Biochemist: The target is a bacterial GAF domain-containing protein, and the binder is a helical minibinder of 94 residues.

Target sequence: MKKTEALKQMNRQLESLIAGEKNTIANLSNAAALLAHQLPDVSWAGFYLYDRQADHLVLGPFQGKPACIRIPNGKGVCGAAFAKKETLIVGDVHTFKGHIACDADSNAEIVIPLEKDGIYFGVLDIDSTTHHRFDQVDQLYLEDFVRILIENIDVLSVIEVY

Starting binder sequence: NRRRLRRLQRDAERIMRRLAKIADPKERKRVLEREIKKMERRHPKVSRRSMRLVKFLLMIFREVLDRAKNRREREKVLRRFLKLIAELIRRLMQ

Computed backbone of the complex, before any changes:
Amino acid sequence: MKKTEALKQMNRQLESLIAGEKNTIANLSNAAALLAHQLPDVSWAGFYLYDRQADHLVLGPFQGKPACIRIPNGKGVCGAAFAKKETLIVGDVHTFKGHIACDADSNAEIVIPLEKDGIYFGVLDIDSTTHHRFDQVDQLYLEDFVRILIENIDVLSVIEVY
Amino acid sequence: NRRRLRRLQRDAERIMRRLAKIADPKERKRVLEREIKKMERRHPKVSRRSMRLVKFLLMIFREVLDRAKNRREREKVLRRFLKLIAELIRRLMQ
């Protein structure tokens, strides 16, 4: 199956998986599992959710090795993507200024901010042990993945937790 | 109780409407900071958690307004957040 067809299929699977479900934890947990199961050459996939009082991203649902629990706003690839409010693709995390090494084997990373109704409440973070694993095609379809996921997220429920 | 939270809701809505009329982001920030202090003094019996969450929603509202391109977009943001504050207050009453 071609890369674009596989990514489109994964996004259709997500839409079906979250249809009719409003529980944020459940939807993020299944989304992380879907990413880890369907994407080739991925070592970690998961979410960080923003704690406004502490000004940190805090570990949410994920698949992979244990990770950093808290990432300061603006720090690391996750903190930078959140602060800049844009997707970051890093071909080699060891060349990223301010990198936070939660997993020494991680080499490539894509981080996509989570936004609904203008409210930025976290990030999707995906890592690979393969350098330059993520490209603009991945970005396009993973941003669409996030868009589909966000439609079933209750942003007030996320704000209330933190 | 319910009456205290409804008064808080009305105060937050008044603040939101005032901020939406201000075009300058620096002025919006200054006005919001003053209005938050006044709001805290007007509602001394509201729980710390309820006050914190309303303050968060107001601060987020100002940040979203700062990114709005024009008055029409600020009005769209206002309508959205008036619904959000009403829903937040409803949840806090439970």

Where is the site?

Structural biologist: The binder's third and fourth helices face a helical stretch of the target around Leu156, Ile159 and Glu160, strand residues Ile119 and Tyr120, and loops carrying Arg52, Gln53, Lys85, Asp117, Gly118, Asp154 and Tyr162. All structures and outcomes here are computed, and none is confirmed by experiment.

Biochemist: Every substitution is in the binder, and each mutant is built on and compared with the reference, the best design so far. Do p.Arg49Asn, p.Arg52Glu and p.Arg67Lys leave predicted binding better or worse?

Structural biologist: Worse. The binder's arginines lose their hydrogen bonds to the target: Arg49 to the Glu160 backbone, Arg52 to Gln53 and the Tyr162 backbone, and Arg67 to the Gly118 backbone. The pose shifts, and binder Glu63 loses its salt bridge to target Arg52. Lys67 keeps the charge but holds no contact, suggesting that arginine's reach and shape matter.

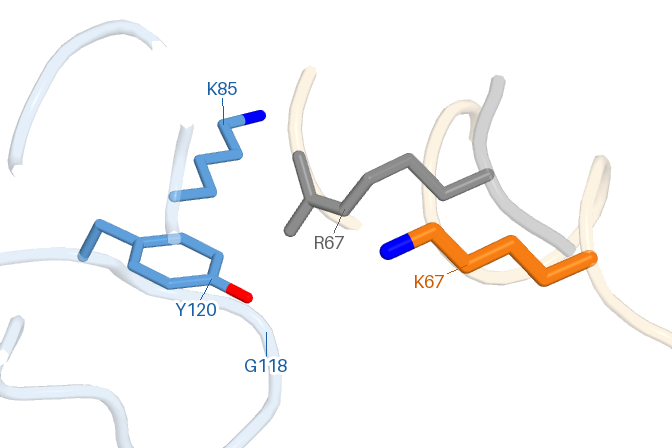
p.Arg67Lys near target Lys85, Gly118 and Tyr120, with the old side chain gray, the new one orange and target residues blue. Throughout, dashed lines are the polar contacts of just the one model drawn; the discussion ignores those that don't recur across predictions.

Biochemist: Is the mutant with p.Arg52Phe and p.Glu63Asp predicted to bind more or less avidly?

Structural biologist: Far less avidly. Binder Phe52 rests against target Gln53 but cannot replace arginine's hydrogen bonds. Binder Asp63, a carbon shorter than glutamate, seems unable to reach target Arg52. Binder Arg49 and Arg91 also lose their bonds to target Glu160.

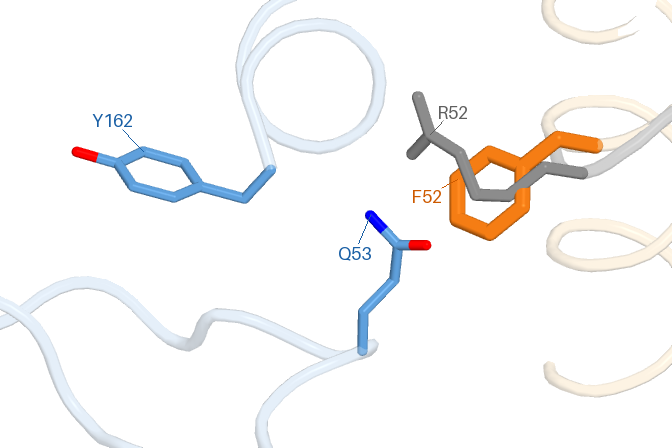
p.Arg52Phe with target Gln53 and Tyr162.

Biochemist: Are p.Ile60Leu, p.Val64Gln and p.Phe81Trp a predicted upgrade or downgrade?

Structural biologist: A large downgrade. Binder Leu60 and Trp81 still meet target Ile119, and Gln64 still meets target Gly118, but position 60 leaves target Arg52. Elsewhere, despite some new contacts, binder Leu53 parts from target Ile159, Arg67 loses its backbone hydrogen bond, and Arg91 its bridge to target Glu160. Added bulk may unsettle the fit.

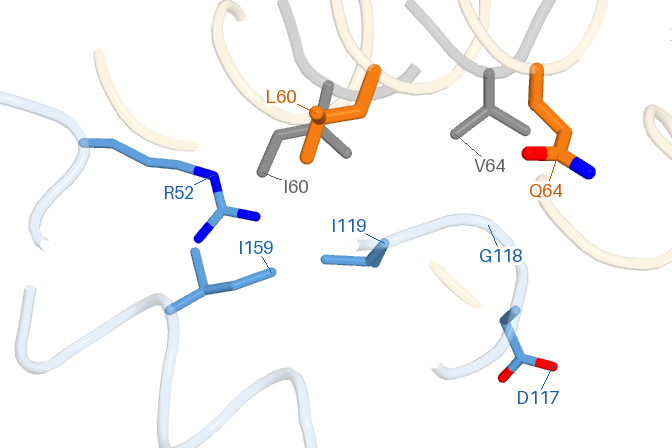
p.Ile60Leu and p.Val64Gln with target Arg52, Gly118 and Ile119.

Biochemist: Is modelled binding better or worse with p.Leu53Met, p.Val64Ile and p.Leu88Lys?

Structural biologist: Much worse. The binder adopts a different pose. Its position 53 moves from target Ile159 and Glu160 to Gln53, and position 64 from target Gly118 to Leu156. Binder Lys88 hydrogen-bonds to the backbone of target Ile159 and Tyr162, but these bonds apparently cannot compensate for the original arrangement.

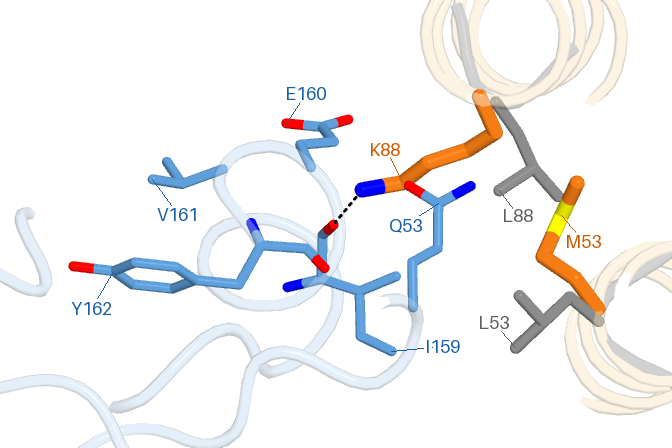
p.Leu88Lys and p.Leu53Met near target Gln53, Ile159 and Tyr162, with the old binder laid onto the new pose.

Biochemist: With p.Leu53His, p.Leu84Trp and p.Leu88His, should we expect more or less avid binding?

Structural biologist: Much less avid. The binder cannot be placed reliably, so there are no new contacts to read. Its leucines at 53 and 84 cover target Ile159 and Leu156 in the reference, with Leu88 at the margin. Polar or bulky rings may suit that hydrophobic surface poorly.

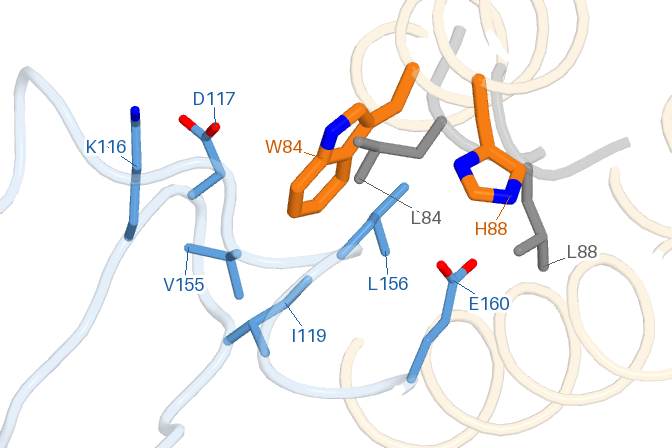
p.Leu84Trp and p.Leu88His with target Ile119, Leu156 and Glu160.

Biochemist: Do p.Ile60Val, p.Leu84Pro and p.Arg91His make a computed upgrade or downgrade?

Structural biologist: A steep downgrade, again without a trustworthy pose. Proline probably disrupts the binder's fourth helix where it meets target Leu156. Histidine, short and mostly neutral, is unlikely to reproduce binder Arg91's salt bridges to target Asp154 and Glu160.

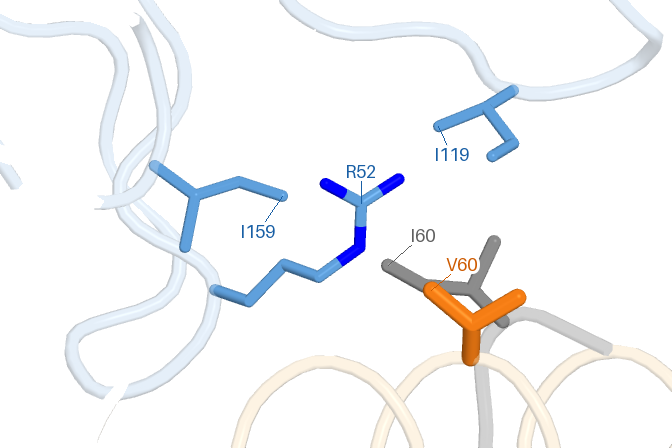
p.Ile60Val with target Arg52, Ile119 and Ile159.

Biochemist: Do p.Arg52Leu, p.Leu53Tyr and p.Arg67Ala make predicted binding better or worse?

Structural biologist: Far worse. Binder Tyr53 gains a hydrogen bond to the target Glu160 backbone but gives up Ile159. Binder Leu52 only leans on target Gln53, and Ala67 reaches nothing. The salt bridges from binder Glu63 and Arg80, to target Arg52 and Asp117, also disappear.

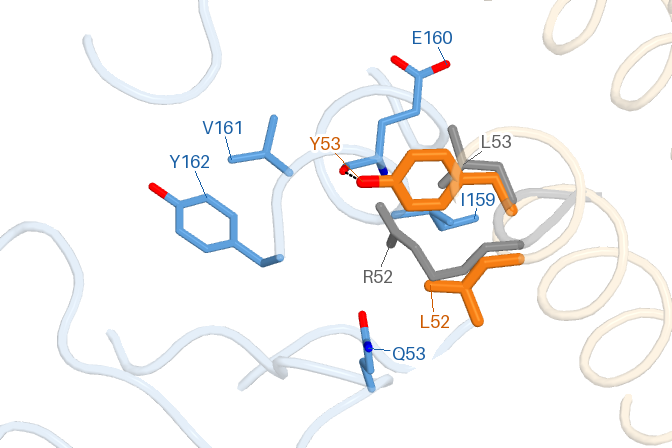
p.Leu53Tyr and p.Arg52Leu with target Gln53, Ile159 and Glu160.

Biochemist: Does the mutant with p.Ile60Val and p.Glu63Pro bind more or less avidly in the predictions?

Structural biologist: Less avidly. Binder Val60 keeps isoleucine's contacts with target Arg52 and Ile119, so suspicion falls on Pro63, which removes the salt bridge and may distort the helix. Binder Phe61 replaces Phe81 against target Ile119, and bonds to target Glu160 are lost.

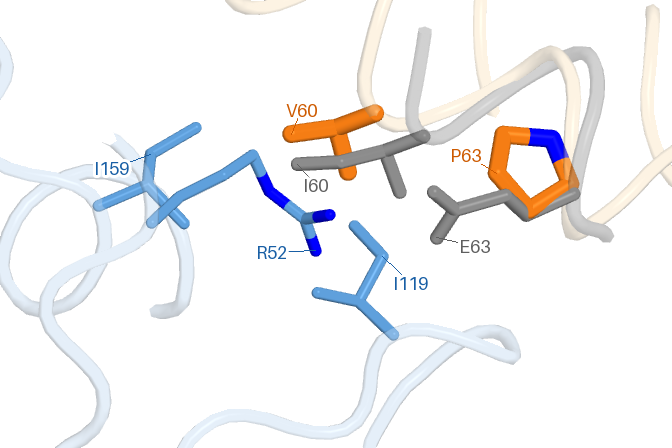
p.Ile60Val and p.Glu63Pro with target Arg52, Ile119 and Ile159.

Biochemist: Are p.Arg52Met, p.Arg67Tyr and p.Phe81Ala an expected upgrade or downgrade?

Structural biologist: A major downgrade. Binder Met52 and Tyr67 merely graze target Gln53 and Lys85, without the arginines' hydrogen bonds. Binder Ala81 looks too small to cover target Ile119 as phenylalanine does.

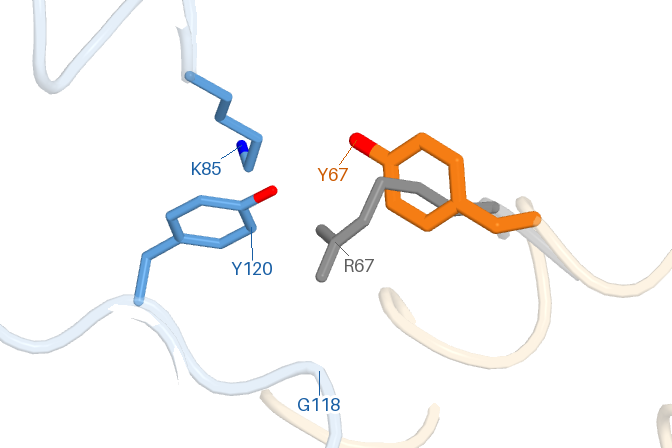
p.Arg67Tyr with target Lys85, Gly118 and Tyr120.

Biochemist: Is computed binding better or worse after p.Ile60Glu, p.Val64Gln and p.Leu84Lys?

Structural biologist: Far worse, although each adds polar bonds. Binder Glu60 pairs with target Arg52, Lys84 pairs with target Asp117, and Gln64 hydrogen-bonds to the backbone of target Asp117 and Gly118. Perhaps stripping water from charges beside target Ile119 and Leu156 costs more than those bonds return. Binder Arg67 also leaves target Tyr120.

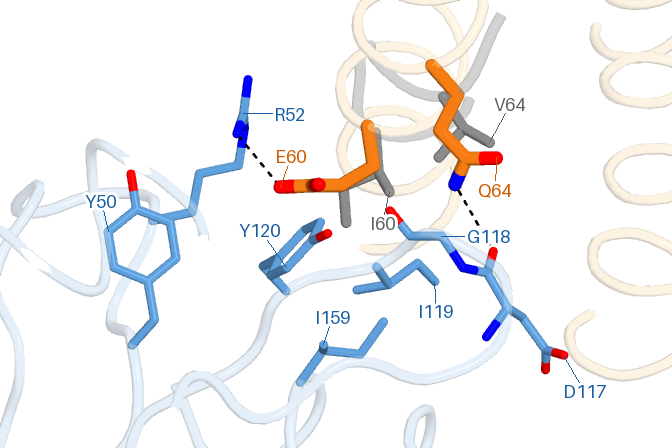
p.Ile60Glu and p.Val64Gln with target Arg52, Asp117, Gly118 and Ile119.

Biochemist: Do p.Phe56Thr and p.Met59Glu predict more or less avid binding?

Structural biologist: More avid, so this mutant becomes the reference. Binder Phe56 lies against target Arg52 and Gln53, whereas Thr56 only brushes target Arg52 and Ile159. Neither residue at binder position 59 holds a contact. Binder Arg52 now nestles against target Gln53, while Arg49 loses its hydrogen bond. The contacts hardly explain the gain, though a smaller, more acidic surface may suit the target's arginine.

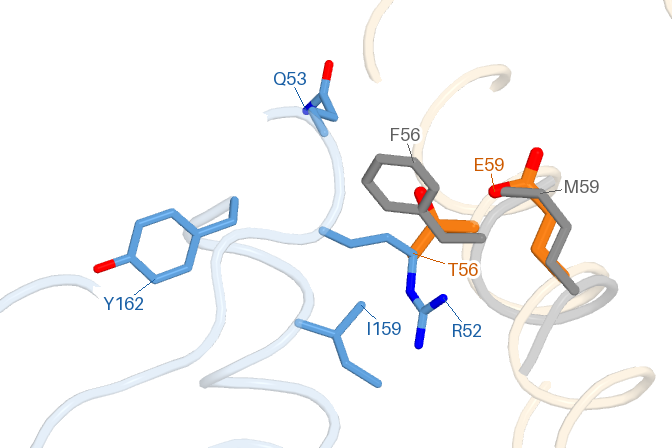
p.Phe56Thr and p.Met59Glu with target Arg52, Gln53 and Ile159.

Biochemist: Are p.Lys26Ala, p.Lys37Arg and p.Arg80Thr a modelled upgrade or downgrade?

Structural biologist: An upgrade, and all are carried into the new reference. Binder positions 26 and 37, in the second helix, make no lasting target contact. Binder Thr80 sits against target Asp117 as arginine does, and binder Arg52 loses its close fit with target Gln53. These contacts leave the improvement unexplained.

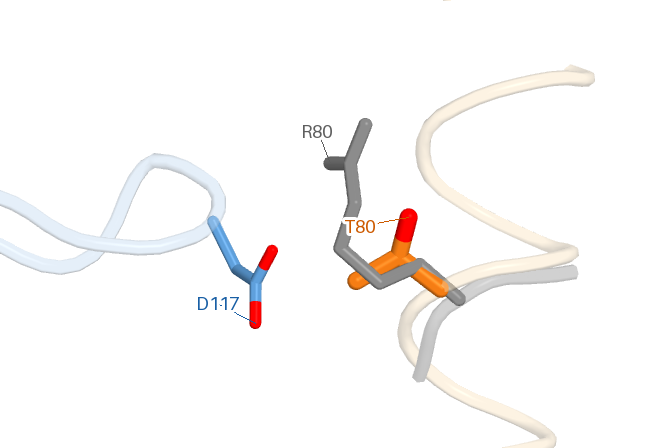
p.Arg80Thr with target Asp117.

Biochemist: Do p.Asn1Ser and p.Ile60Asn leave expected binding better or worse?

Structural biologist: Worse. The binder's first residue stays clear of the target. Binder Asn60 hydrogen-bonds to target Arg52 and still touches Ile119, but loses isoleucine's contact with Ile159. Binder Arg52, Thr56 and Glu59 settle against target Gln53, Ile159 and Arg52, respectively. Trading hydrophobic contact for a hydrogen bond seems not to pay in this setting.

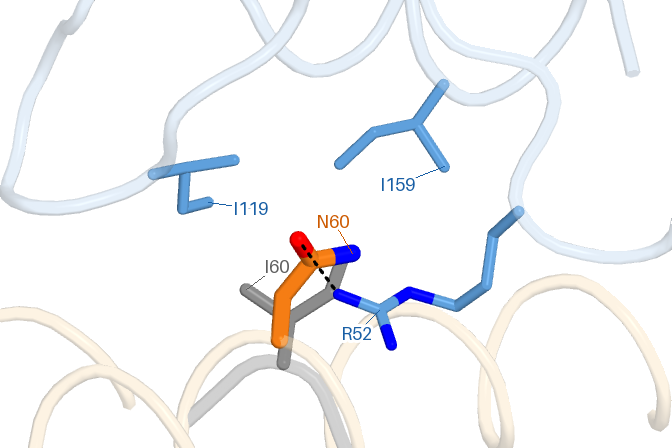
p.Ile60Asn with target Arg52, Ile119 and Ile159.

Biochemist: Is the mutant with p.Leu57Pro, p.Glu63Asp and p.Arg91Tyr predicted to bind more or less avidly?

Structural biologist: Far less avidly, and no dependable pose emerges. Binder Leu57 only skims target Leu156 and Ile159, but proline there could break the third helix. The other substitutions threaten the salt bridges to target Arg52, Asp154 and Glu160.

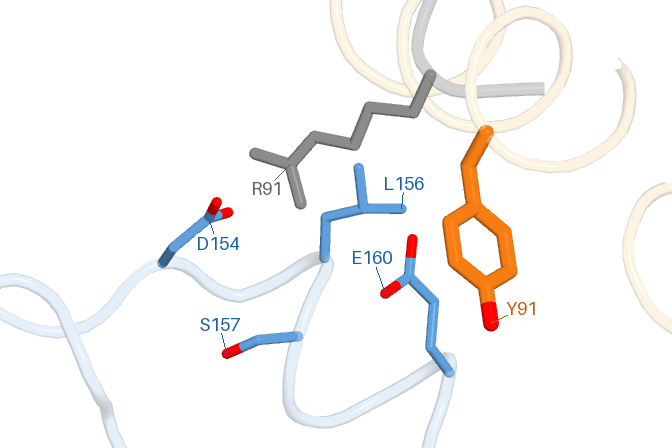
p.Arg91Tyr with target Asp154, Leu156, Ser157 and Glu160.

Biochemist: Are p.Ile60Asn, p.Val64Ala and p.Lys83Arg a predicted upgrade or downgrade?

Structural biologist: An upgrade, and all are kept. Binder Asn60 makes the same contacts as in the p.Asn1Ser mutant, so its companions probably make the difference. Binder Ala64 still fits against target Gly118, and Arg83 forms a salt bridge to target Asp117 that lysine does not. Binder Arg67 also moves off the like-charged target Lys85. Which change matters most is unresolved.

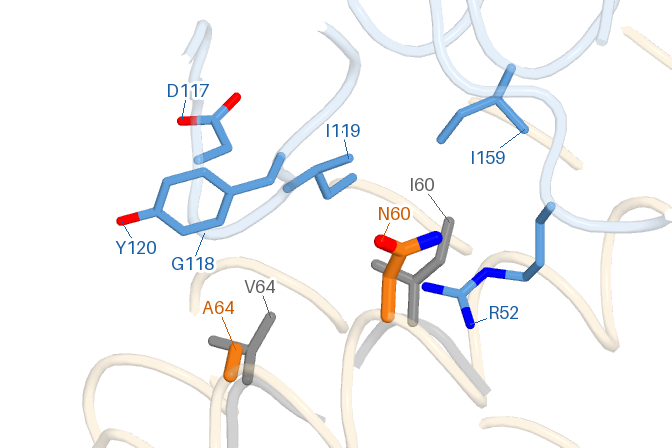
p.Ile60Asn and p.Val64Ala with target Arg52, Gly118 and Ile119.

Biochemist: Which design is best overall?

Structural biologist: That last mutant, which has a confidently modelled interface and is predicted to bind far better than the start. It carries p.Lys26Ala, p.Lys37Arg, p.Phe56Thr, p.Met59Glu, p.Ile60Asn, p.Val64Ala, p.Arg80Thr and p.Lys83Arg.

Final binder sequence: NRRRLRRLQRDAERIMRRLAKIADPAERKRVLEREIRKMERRHPKVSRRSMRLVKTLLENFREALDRAKNRREREKVLRTFLRLIAELIRRLMQ

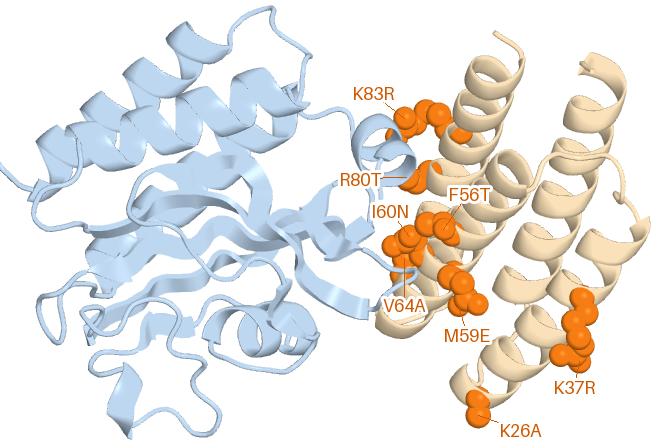
The final complex, with the target pale blue, the binder pale orange and side chains that differ from the start as orange spheres.

Biochemist: So what does this target want from a binder?

Structural biologist: The predictions favor a hydrophobic center, with binder Leu53, Phe81 and Leu84 covering target Ile159, Ile119 and Leu156. Around it they favor long charged side chains: binder Glu63 for target Arg52, Arg83 for target Asp117, Arg91 for target Asp154 and Glu160, and Arg49 also for Glu160. Binder Arg52 serves target Gln53, and Arg67 the target Gly118 backbone. Small residues are compatible with binder positions 56, 64 and 80, while Asn60 depends on its company.

They disfavor helical prolines, shortening binder Glu63, replacing its Arg52, Arg67 or Arg91, and adding bulk or charge to the center. Because substitutions come in groups, these preferences are inferences from combinations, and extra polar bonds alone do not guarantee better predicted binding.